# Mutations in a nanobody modelled against a bacterial DUF1203 domain-containing protein

Target, a DUF1203 domain-containing protein: MSRYRIAGLSPEPFATLGALDDASLRAHGMRRIVADSPNGYPCRISLADATPGDSVLLLTFEHHPCDGPYRSSGPIYVREGATAASYDDALPAFLRTRTLSLRAYDADGWMRGARVAAGAEADAALAELLDDPDTTEVHAHNARTGCFMCRIDRV

Starting nanobody (numbered sequentially, not by an antibody scheme): QVKLEESGGGLVQAGGSLRLSCAASEREARHYPMAWFRQAPGAEREFVAVILGKDGETYYADSVKGRFTISRDNAKVTVYLQMNNLKREDTAVYFCAVLVISRRGSPNNIEMYWGQGTQVTVSS

Predicted structure:
Amino acid sequence: MSRYRIAGLSPEPFATLGALDDASLRAHGMRRIVADSPNGYPCRISLADATPGDSVLLLTFEHHPCDGPYRSSGPIYVREGATAASYDDALPAFLRTRTLSLRAYDADGWMRGARVAAGAEADAALAELLDDPDTTEVHAHNARTGCFMCRIDRV
Amino acid sequence: QVKLEESGGGLVQAGGSLRLSCAASEREARHYPMAWFRQAPGAEREFVAVILGKDGETYYADSVKGRFTISRDNAKVTVYLQMNNLKREDTAVYFCAVLVISRRGSPNNIEMYWGQGTQVTVSS
């Protein structure tokens, strides 16, 4: 009886991209990068930071595909070889090390509310946003950079 | 939008060969990467091979290099997977897919469209 679920992105499109050479990736506005720190490369498939030496892809991803004015895209990292993570009623640890912008949306993609919270306080902020019965999903973004981290779906 | 129709699966003895086909409903699909994936019972779907739309370059998973060949017909409406020297580990449902990549003006910059899959069974 989960109240919300968090799933990483499906890995198959990115496995296909990872088979391309660097020139082909650049032609599509993407880049392959070797991670050089334990904290700078949060993977949106595994919902965890890449380890130094890991190969990651950098690309533009439409994290809020809707018809309304909140439709939005932005840069993400995905680690090559990652397995999709799944969480029920729990937040991925990679959120705890960041200050988050939590953005609540209804079924039509319109914003219902938002909170800025330290990752350690994100559970309480999320609960407040989910108290609105019209909220169907919440998106976590890194507050400092604005980048999308994960989608939290009401179940 | 793009509909994919796989065929060519079946039962084959180890060491044998099989050729899978994937017909795309839209000629525009030839401009995008087309790939084969496979899924064995109880396993996650895994990448097998890709052919690029523009240059026709091909890439393979390490487990199939030297045994499998992805290709496209001259009319560029059908993609093939020639599978040689088949092993029991190759037993899976094989899926054809197209990766649609857009750079601007699209609500999604990447999308994956899948066929329904074709069963390949390698017997000893």
């Amino acid at each position: 009886m989960s109240r919300y679920r968090i799933a990483g992105l499906s890995p198959e499109p990115f496995a296909t991209l990872g088979a391309l050479d660097d020139a082909s990736l650049r032609a599509h506005g993407m880049r392959r990068i070797v991670a050089d720190s334990p904290n700078g490369y949060p993977c949106r498939i595994s919902l965890a930071d890449a380890t130094p030496g890991d190969s990651v892809l950098l690309l533009t991803f439409e994290h809020h595909p809707c018809d309304g004015p909140y439709r939005s895209s932005g840069p993400i990292y995905v680690r090559e070889g990652a397995t999709a993570a799944s969480y029920d009623d729990a937040l991925p640890a990679f959120l705890r090390t960041r200050t988050l912008s939590l953005r609540a949306y209804d079924a039509d993609g319109w914003m219902r509310g938002a909170r800025v919270a330290a990752g350690a306080e994100a559970d309480a902020a999320l609960a407040e946003l989910l108290d609105d019965p019209d909220t169907t999903e919440v998106h976590a973004h890194n507050a400092r950079t604005g980048c999308f981290m994960c989608r939290i779906d009401r179940v | 939008q793009v509909k994919l129709e796989e065929s060519g699966g079946g039962l084959v003895q180890a060491g044998g060969s099989l050729r899978l086909s994937c017909a795309a409903s839209e000629r525009e699909a030839r401009h995008y990467p087309m790939a084969w994936f496979r899924q064995a019972p109880g396993a996650e779907r895994e990448f097998v091979a890709v052919i690029l739309g523009k240059d026709g370059e091909t890439y393979y998973a390490d487990s199939v290099k030297g045994r499998f060949t992805i290709s496209r017909d001259n009319a560029k409406v059908t993609v093939y997977l020639q599978m040689n020297n088949l092993k029991r580990e190759d037993t899976a449902v094989y899926f054809c897919a197209v990766l649609v990549i857009s750079r601007r003006g699209s609500p999604n910059n990447i999308e994956m469209y899948w066929g329904q899959g074709t069963q390949v069974t390698v017997s000893s």

Nothing was tested in the laboratory, and all structures and effects on binding described here are computed predictions.

## CDR2 and position 107 of CDR3

The first mutant, E57Y/Y59H, altered CDR2 of the starting nanobody, which served as the initial reference. Binder Glu57 lay near the like-charged target Asp21, while binder Tyr59 rested against target Ala19 and Leu20 and hydrogen-bonded to Asp21. Predicted binding was much weaker, and the mutations were discarded. No reliable complex was obtained. Histidine may have been too small to replace the tyrosine, but the effect of Tyr57 could not be separated from it.

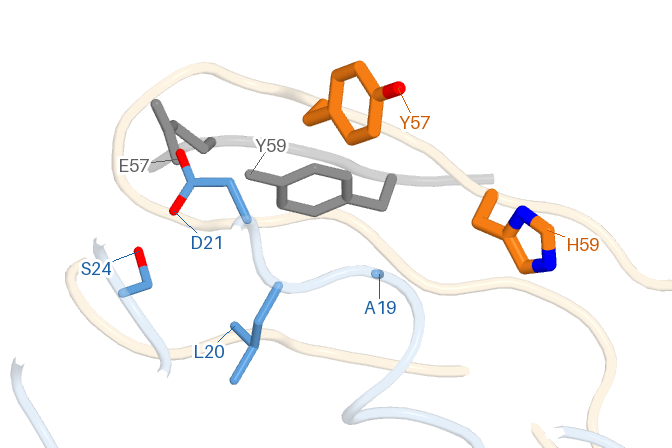
Y59H and E57Y with target Ala19, Leu20, Asp21 and Ser24, showing old side chains in gray, new ones in orange and target residues in blue. These views use one predicted model apiece and draw its polar contacts as dashes; the discussion ignores those that don't recur across predictions.

P107E replaced a CDR3 proline that lay against Glu62 on a target strand. This mutation was predicted to be strongly deleterious and was not kept. The nanobody had no well-defined placement, plausibly because the new carboxylate would be repelled by that of Glu62.

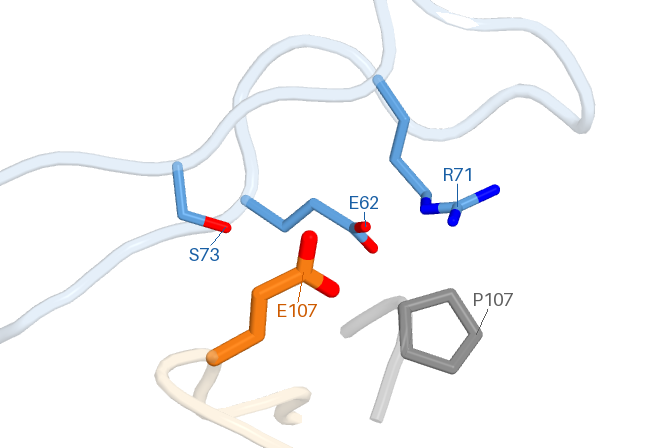
P107E with target Glu62, Arg71 and Ser73, the mutant superimposed on the earlier design's pose.

E57K reversed the charge of the binder glutamate beside target Asp21. It was expected to enhance affinity, and the mutant became the reference. Lys57 formed a salt bridge with Asp21. Turning a repulsion into an attraction was the likely source of the gain.

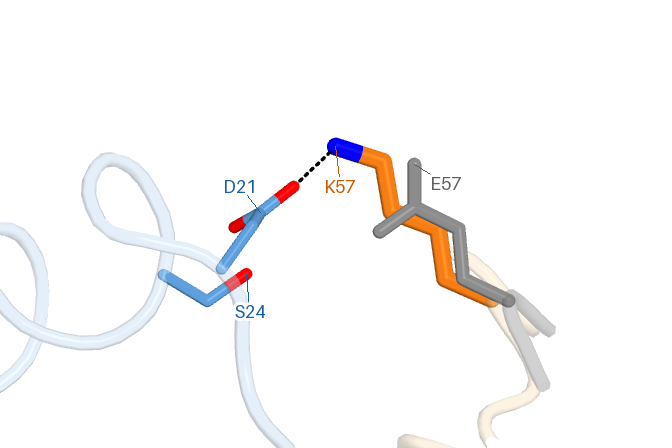
E57K with target Asp21 and Ser24.

In L52M/P107A, the residues replaced were CDR2 Leu52, which contacted target Leu20, and Pro107, which in the current reference leaned on target Ser73. The mutant scored above the reference, and both mutations were carried forward. Met52 preserved the hydrophobic contact with Leu20, whereas Ala107 only grazed target Thr60, Glu62 and Ser73. Elsewhere, binder Phe37 reached target Ala15, binder Arg104 settled against target Arg71, and binder Arg103 hydrogen-bonded to the backbone of target His28. Removing the rigid proline may have let CDR3 adjust, although the flexible methionine could also have contributed.

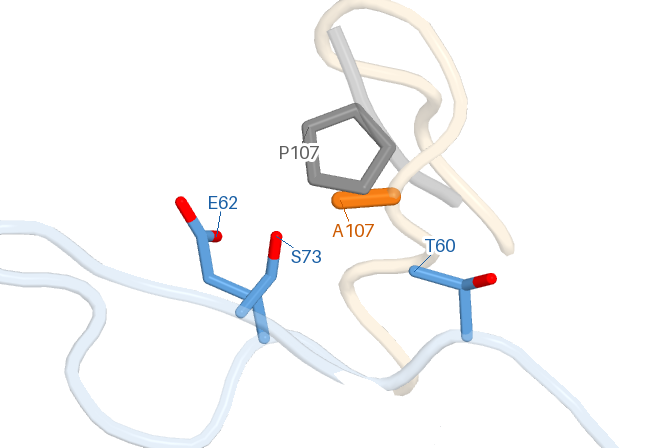
P107A with target Thr60, Glu62 and Ser73.

## CDR3 against the target's helical face and strands

L99F/R103E changed binder Leu99, which sat on Pro13, Thr16 and Leu17 of a target helix, and Arg103, which bonded to the target His28 backbone. Predicted binding was weaker, so the reference stood. Phe99 touched the same residues as leucine, but Glu103, unable to donate a hydrogen bond to a backbone carbonyl, made no lasting contact. Binder Phe37 left target Ala15, and binder Asn108 and Asn109 lost their hydrogen bonds to target Glu62. Either mutation could have been responsible.

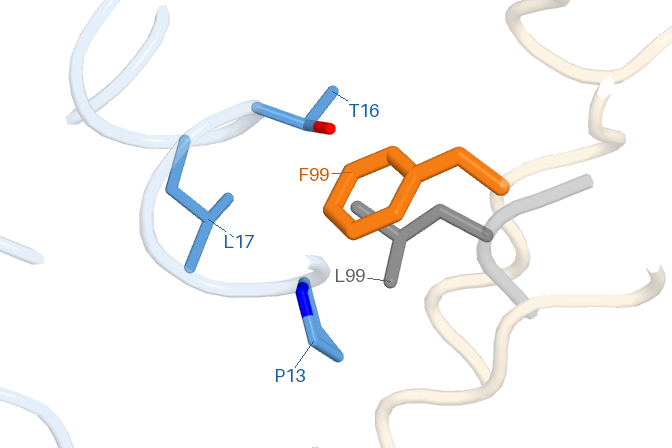
L99F with target Pro13, Thr16 and Leu17.

L99F/A107E combined the same replacement of the helix-facing leucine with a change to Ala107, which only brushed target Thr60, Glu62 and Ser73. The mutant scored far below the reference and was set aside. Its binding mode could not be established. As with P107E, an acid near target Glu62 was a plausible cause, though Phe99 may have added to the damage.

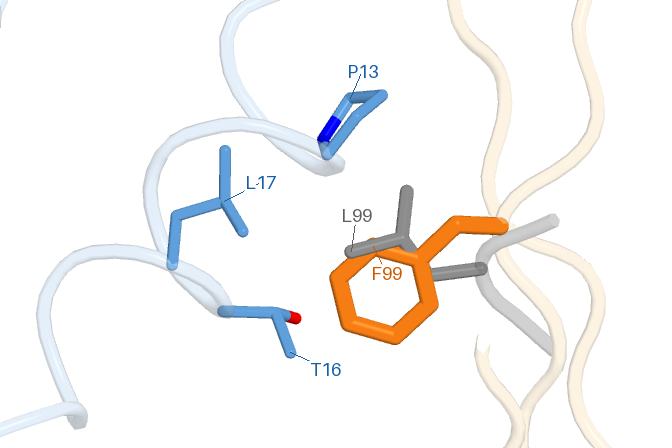
L99F from the L99F/A107E mutant, with target Pro13, Thr16 and Leu17.

A107L put a larger, uncharged side chain in place of that lightly contacting alanine. The mutation was expected to reduce affinity and was rejected. Leu107 did pack against target Ser73, but binder Arg104 came away from target Arg71, and binder Asn108 lost its main-chain hydrogen bonds to target Thr60 and Glu62. The added bulk probably pushed the loop off the strand, so that a local contact was gained at the expense of backbone pairing.

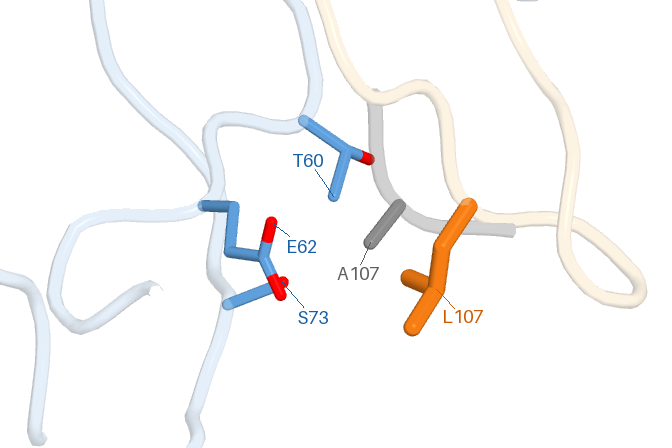
A107L with target Thr60, Glu62 and Ser73.

L99F was next made alone, again replacing the leucine on target Pro13, Thr16 and Leu17. It was predicted to be strongly deleterious, and leucine was retained. The ring kept those partners, yet contacts vanished between binder Phe37 and target Ala15, binder Met112 and target Glu12, and binder Asn109 and target Glu62. Phenylalanine was probably too bulky to let the surrounding residues seat properly. Because L99F alone fared worse than L99F/R103E, that earlier loss could not be taken as evidence against Glu103.

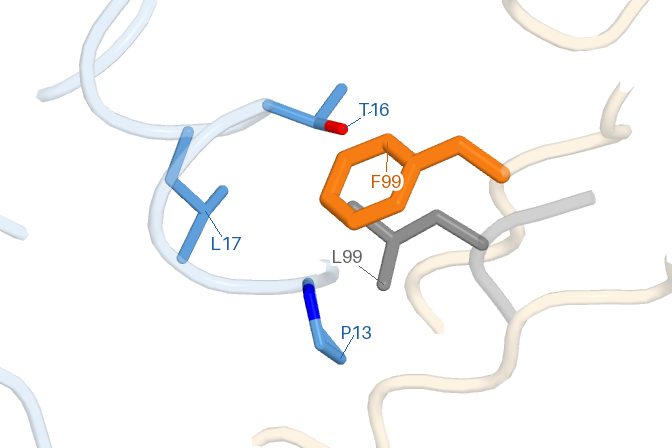
L99F as a single mutation, with target Pro13, Thr16 and Leu17.

L99F/S106G paired the substitution over the target helix with removal of the binder Ser106 side chain, which scarcely met target Thr60. Predicted binding was far weaker than for the reference, and neither mutation was adopted. Phe99 stayed on Pro13, Thr16 and Leu17, Gly106 remained marginal, and binder Ala107 gained a contact with target Glu62. However, binder Phe37 again lost target Ala15, and binder Asn108 and Asn109 no longer hydrogen-bonded to Glu62. Any flexibility added by glycine evidently failed to offset the phenylalanine.

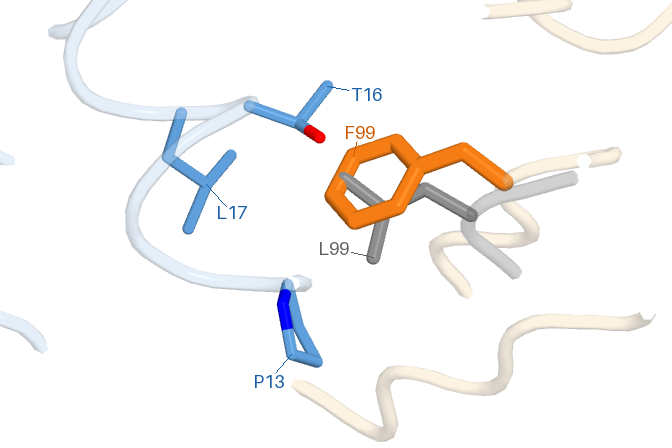
L99F from the L99F/S106G mutant, with target Pro13, Thr16 and Leu17.

## The strand-pairing segment of CDR3 and the neighbouring CDRs

S106T/N108L altered the peripheral Ser106, near target Thr60, together with binder Asn108. The asparagine paired through its main chain with target Thr60 and Glu62, and its side chain also bonded to the Thr60 backbone. The combination was predicted to be beneficial and became the new reference. Leu108 kept the main-chain pairing and added a hydrophobic contact with target Met30, while Thr106 remained barely involved. Binder Arg103 shifted its hydrogen bond from the backbone of target His28 to that of Ala27. Nonpolar packing on Met30 was the most apparent explanation, although neither mutation was tested alone.

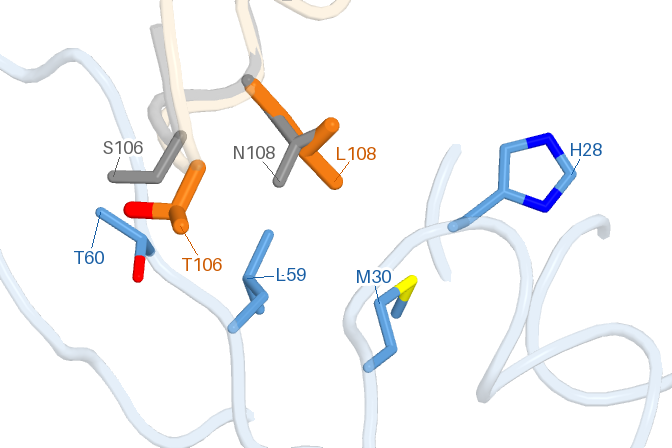
N108L and S106T with target His28, Met30, Leu59 and Thr60.

A35L/T106Y enlarged two binder residues that made only glancing contact, CDR1 Ala35 with target Thr16 and Thr106 with target Thr60. These changes were expected to reduce affinity sharply and were dropped. Leu35 packed on Thr16, Tyr106 gained nothing, and binder Tyr59 lost its packing against target Asp21. Crowding at the helix was possible, but such modest contact changes did not explain the size of the loss.

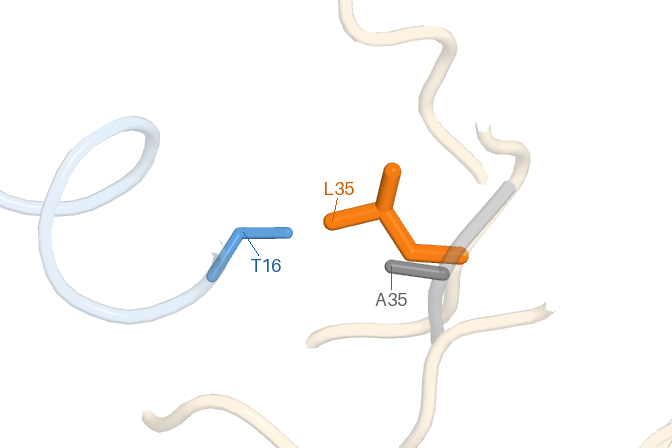
A35L with target Thr16.

L99I/L108I exchanged two binder leucines for their isomer. Leu99 covered target Pro13, Thr16 and Leu17, and Leu108 lay on target Met30 while pairing with Thr60 and Glu62. The mutant scored far below the reference, which was unchanged. Ile99 reached only Thr16. Ile108 touched target His28 as well as Met30 but lost the backbone bond to Glu62. Binder Ile110 gained target Leu17 and binder Arg103 switched back to the His28 backbone, while the Phe37 contact with target Ala15 and the Asn109 bond to target Glu62 disappeared. Branching closer to the backbone probably fitted one or both sites poorly, despite the similar size and hydrophobicity.

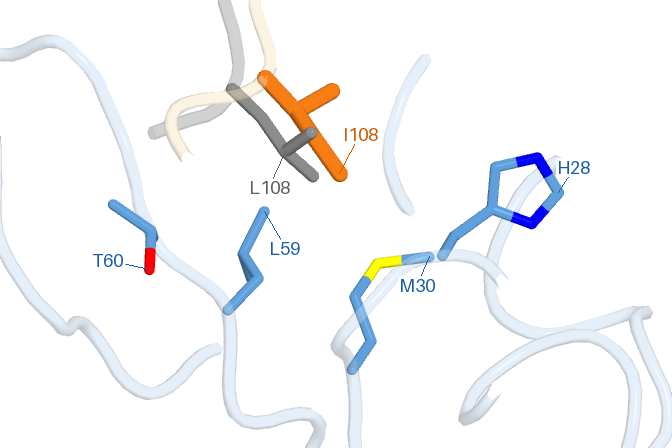
L108I with target His28, Met30, Leu59 and Thr60.

Y59W/N109S involved binder Tyr59, which now lay across target Ala19, Leu20 and Asp21 and hydrogen-bonded to Ser24, and binder Asn109, which hydrogen-bonded to target Glu62. The pair was predicted to be neutral and was not carried forward. Trp59 packed against Ala19, Leu20 and Ser24, and Ser109 touched Glu62, with neither keeping its predecessor's hydrogen bond. These bonds may have been worth little, or the larger ring may have made up for them.

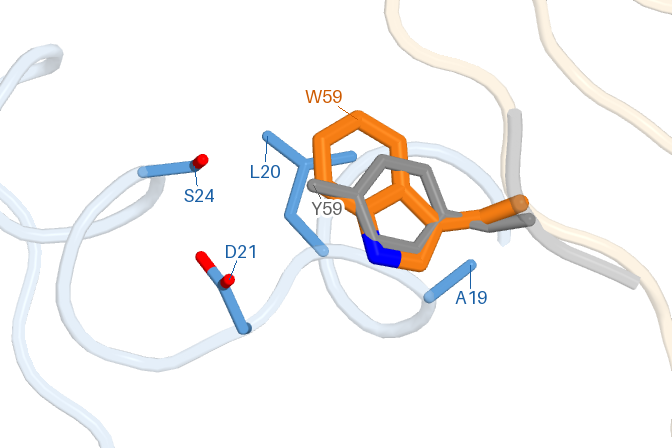
Y59W with target Ala19, Leu20, Asp21 and Ser24.

## The CDR3 arginines and the hydrophobic contacts around them

I101Q/R104E replaced binder Ile101, which rested on target His28, and binder Arg104, which formed a salt bridge with target Glu62 and lay against the like-charged Arg71. Predicted binding was much weaker, and the mutant was abandoned. Neither new residue held a stable contact. The backbone of target Ala27 also lost its bond from binder Arg103, and Thr60 its pairing with binder Leu108. Repulsion from Glu62 and the loss of a nonpolar partner for His28 could each have loosened the loop.

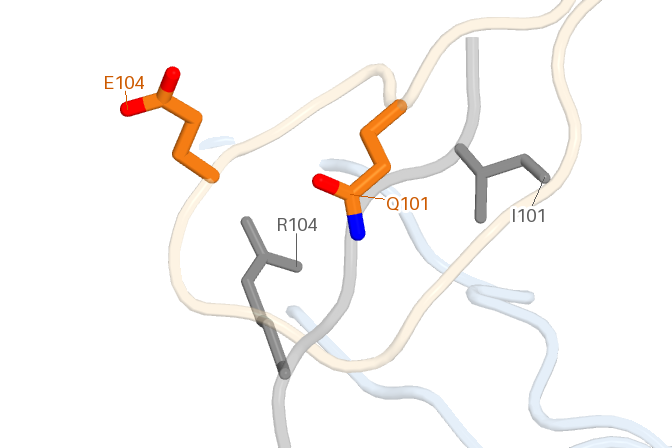
R104E and I101Q, with the old binder superimposed on the new pose and no target residue near enough to be drawn.

In R103Q/M112H, the original binder arginine bonded to the target Ala27 backbone and leaned on His28, and the methionine contacted target Glu12 and Pro13. The mutations were predicted to be highly deleterious and were not retained. No dependable complex emerged. A rigid, polar histidine may have suited the surface at Pro13 less well than methionine, but this mutant did not distinguish the two changes.

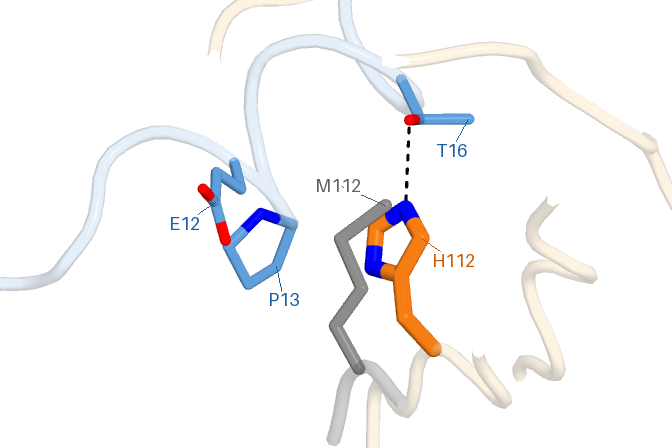
M112H with target Glu12, Pro13 and Thr16.

V50K/I110R introduced positive charges at CDR2 Val50, which touched target Thr16, and CDR3 Ile110, which lay on target Pro13 and Phe14. The mutant scored far below the reference and was discarded. Its position on the target was uncertain. Long, charged side chains were probably hard to accommodate where compact hydrophobic ones had met the helix.

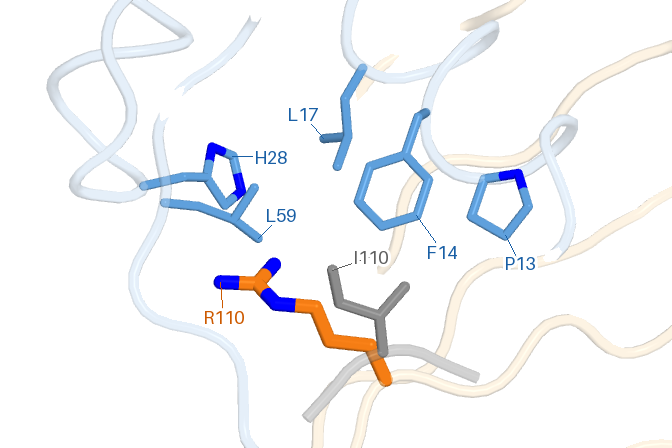
I110R with target Pro13, Phe14, Leu17, His28 and Leu59, the mutant superimposed on the earlier design's pose.

R103Q/R104K changed both binder Arg103, in contact with target Ala27 and His28, and binder Arg104, in contact with target Glu62 and Arg71. Predicted binding was essentially unchanged, and the reference was kept. Gln103 only skimmed Ala27 and His28, while Lys104 maintained the salt bridge to Glu62 and stayed near Arg71. This suggested that a positive charge sufficed at 104 and that Arg103 was dispensable, which made His112 the likelier problem in R103Q/M112H.

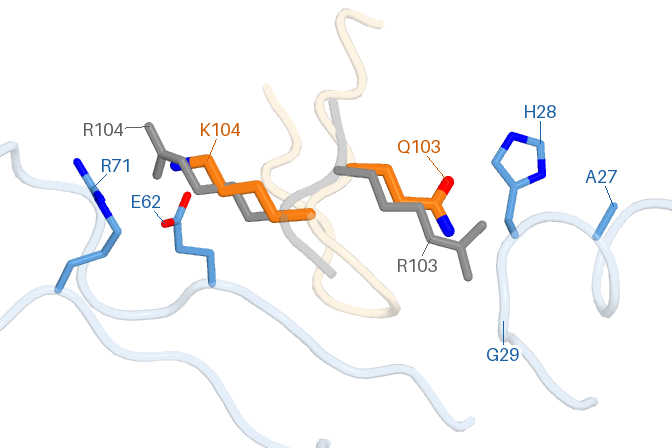
R104K and R103Q with target Ala27, His28, Gly29, Glu62 and Arg71.

## The interface as a whole

The best design carried L52M/E57K/S106T/P107A/N108L. Its complex was modelled with confidence, and its predicted binding was far stronger than that of the starting nanobody.

Final sequence: QVKLEESGGGLVQAGGSLRLSCAASEREARHYPMAWFRQAPGAEREFVAVIMGKDGKTYYADSVKGRFTISRDNAKVTVYLQMNNLKREDTAVYFCAVLVISRRGTALNIEMYWGQGTQVTVSS

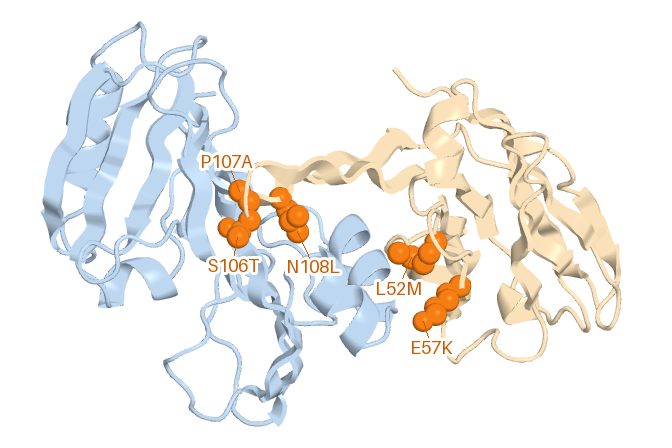
The final complex, with the target in pale blue, the binder in pale orange and side chains that differ from the start as orange spheres.

The predictions favored closely fitting, largely hydrophobic cover for the target surface from Glu12 to Leu20. This came from binder framework residues Phe37, Arg45, Phe47 and Trp114, CDR2 residues Val50, Met52 and Tyr59, and CDR3 residues Leu99, Ile110 and Met112. Leucine was preferred at 99, where phenylalanine was unfavorable even on its own. Tyrosine or tryptophan appeared acceptable at 59. Mutants containing Leu35, Lys50, His59, Ile99, Arg110 or His112 all had much weaker predicted binding, though each included a second mutation.

At the target strand, the predictions favored preserving main-chain pairing between binder position 108 and target Thr60 and Glu62. The best arrangement had a small residue at 107, a leucine at 108 reaching target Met30, and a nonpolar residue at 101 against target His28. Binder positions 103 and 109 seemed more tolerant.

Finally, the predictions favored positive charge near the target's acids: arginine or lysine at binder position 104 for Glu62, and lysine at 57 near Asp21, although the Lys57 salt bridge was not among the final model's contacts. They argued against acidic binder residues beside either site, and against added bulk that gained a local contact while disturbing the loop around it.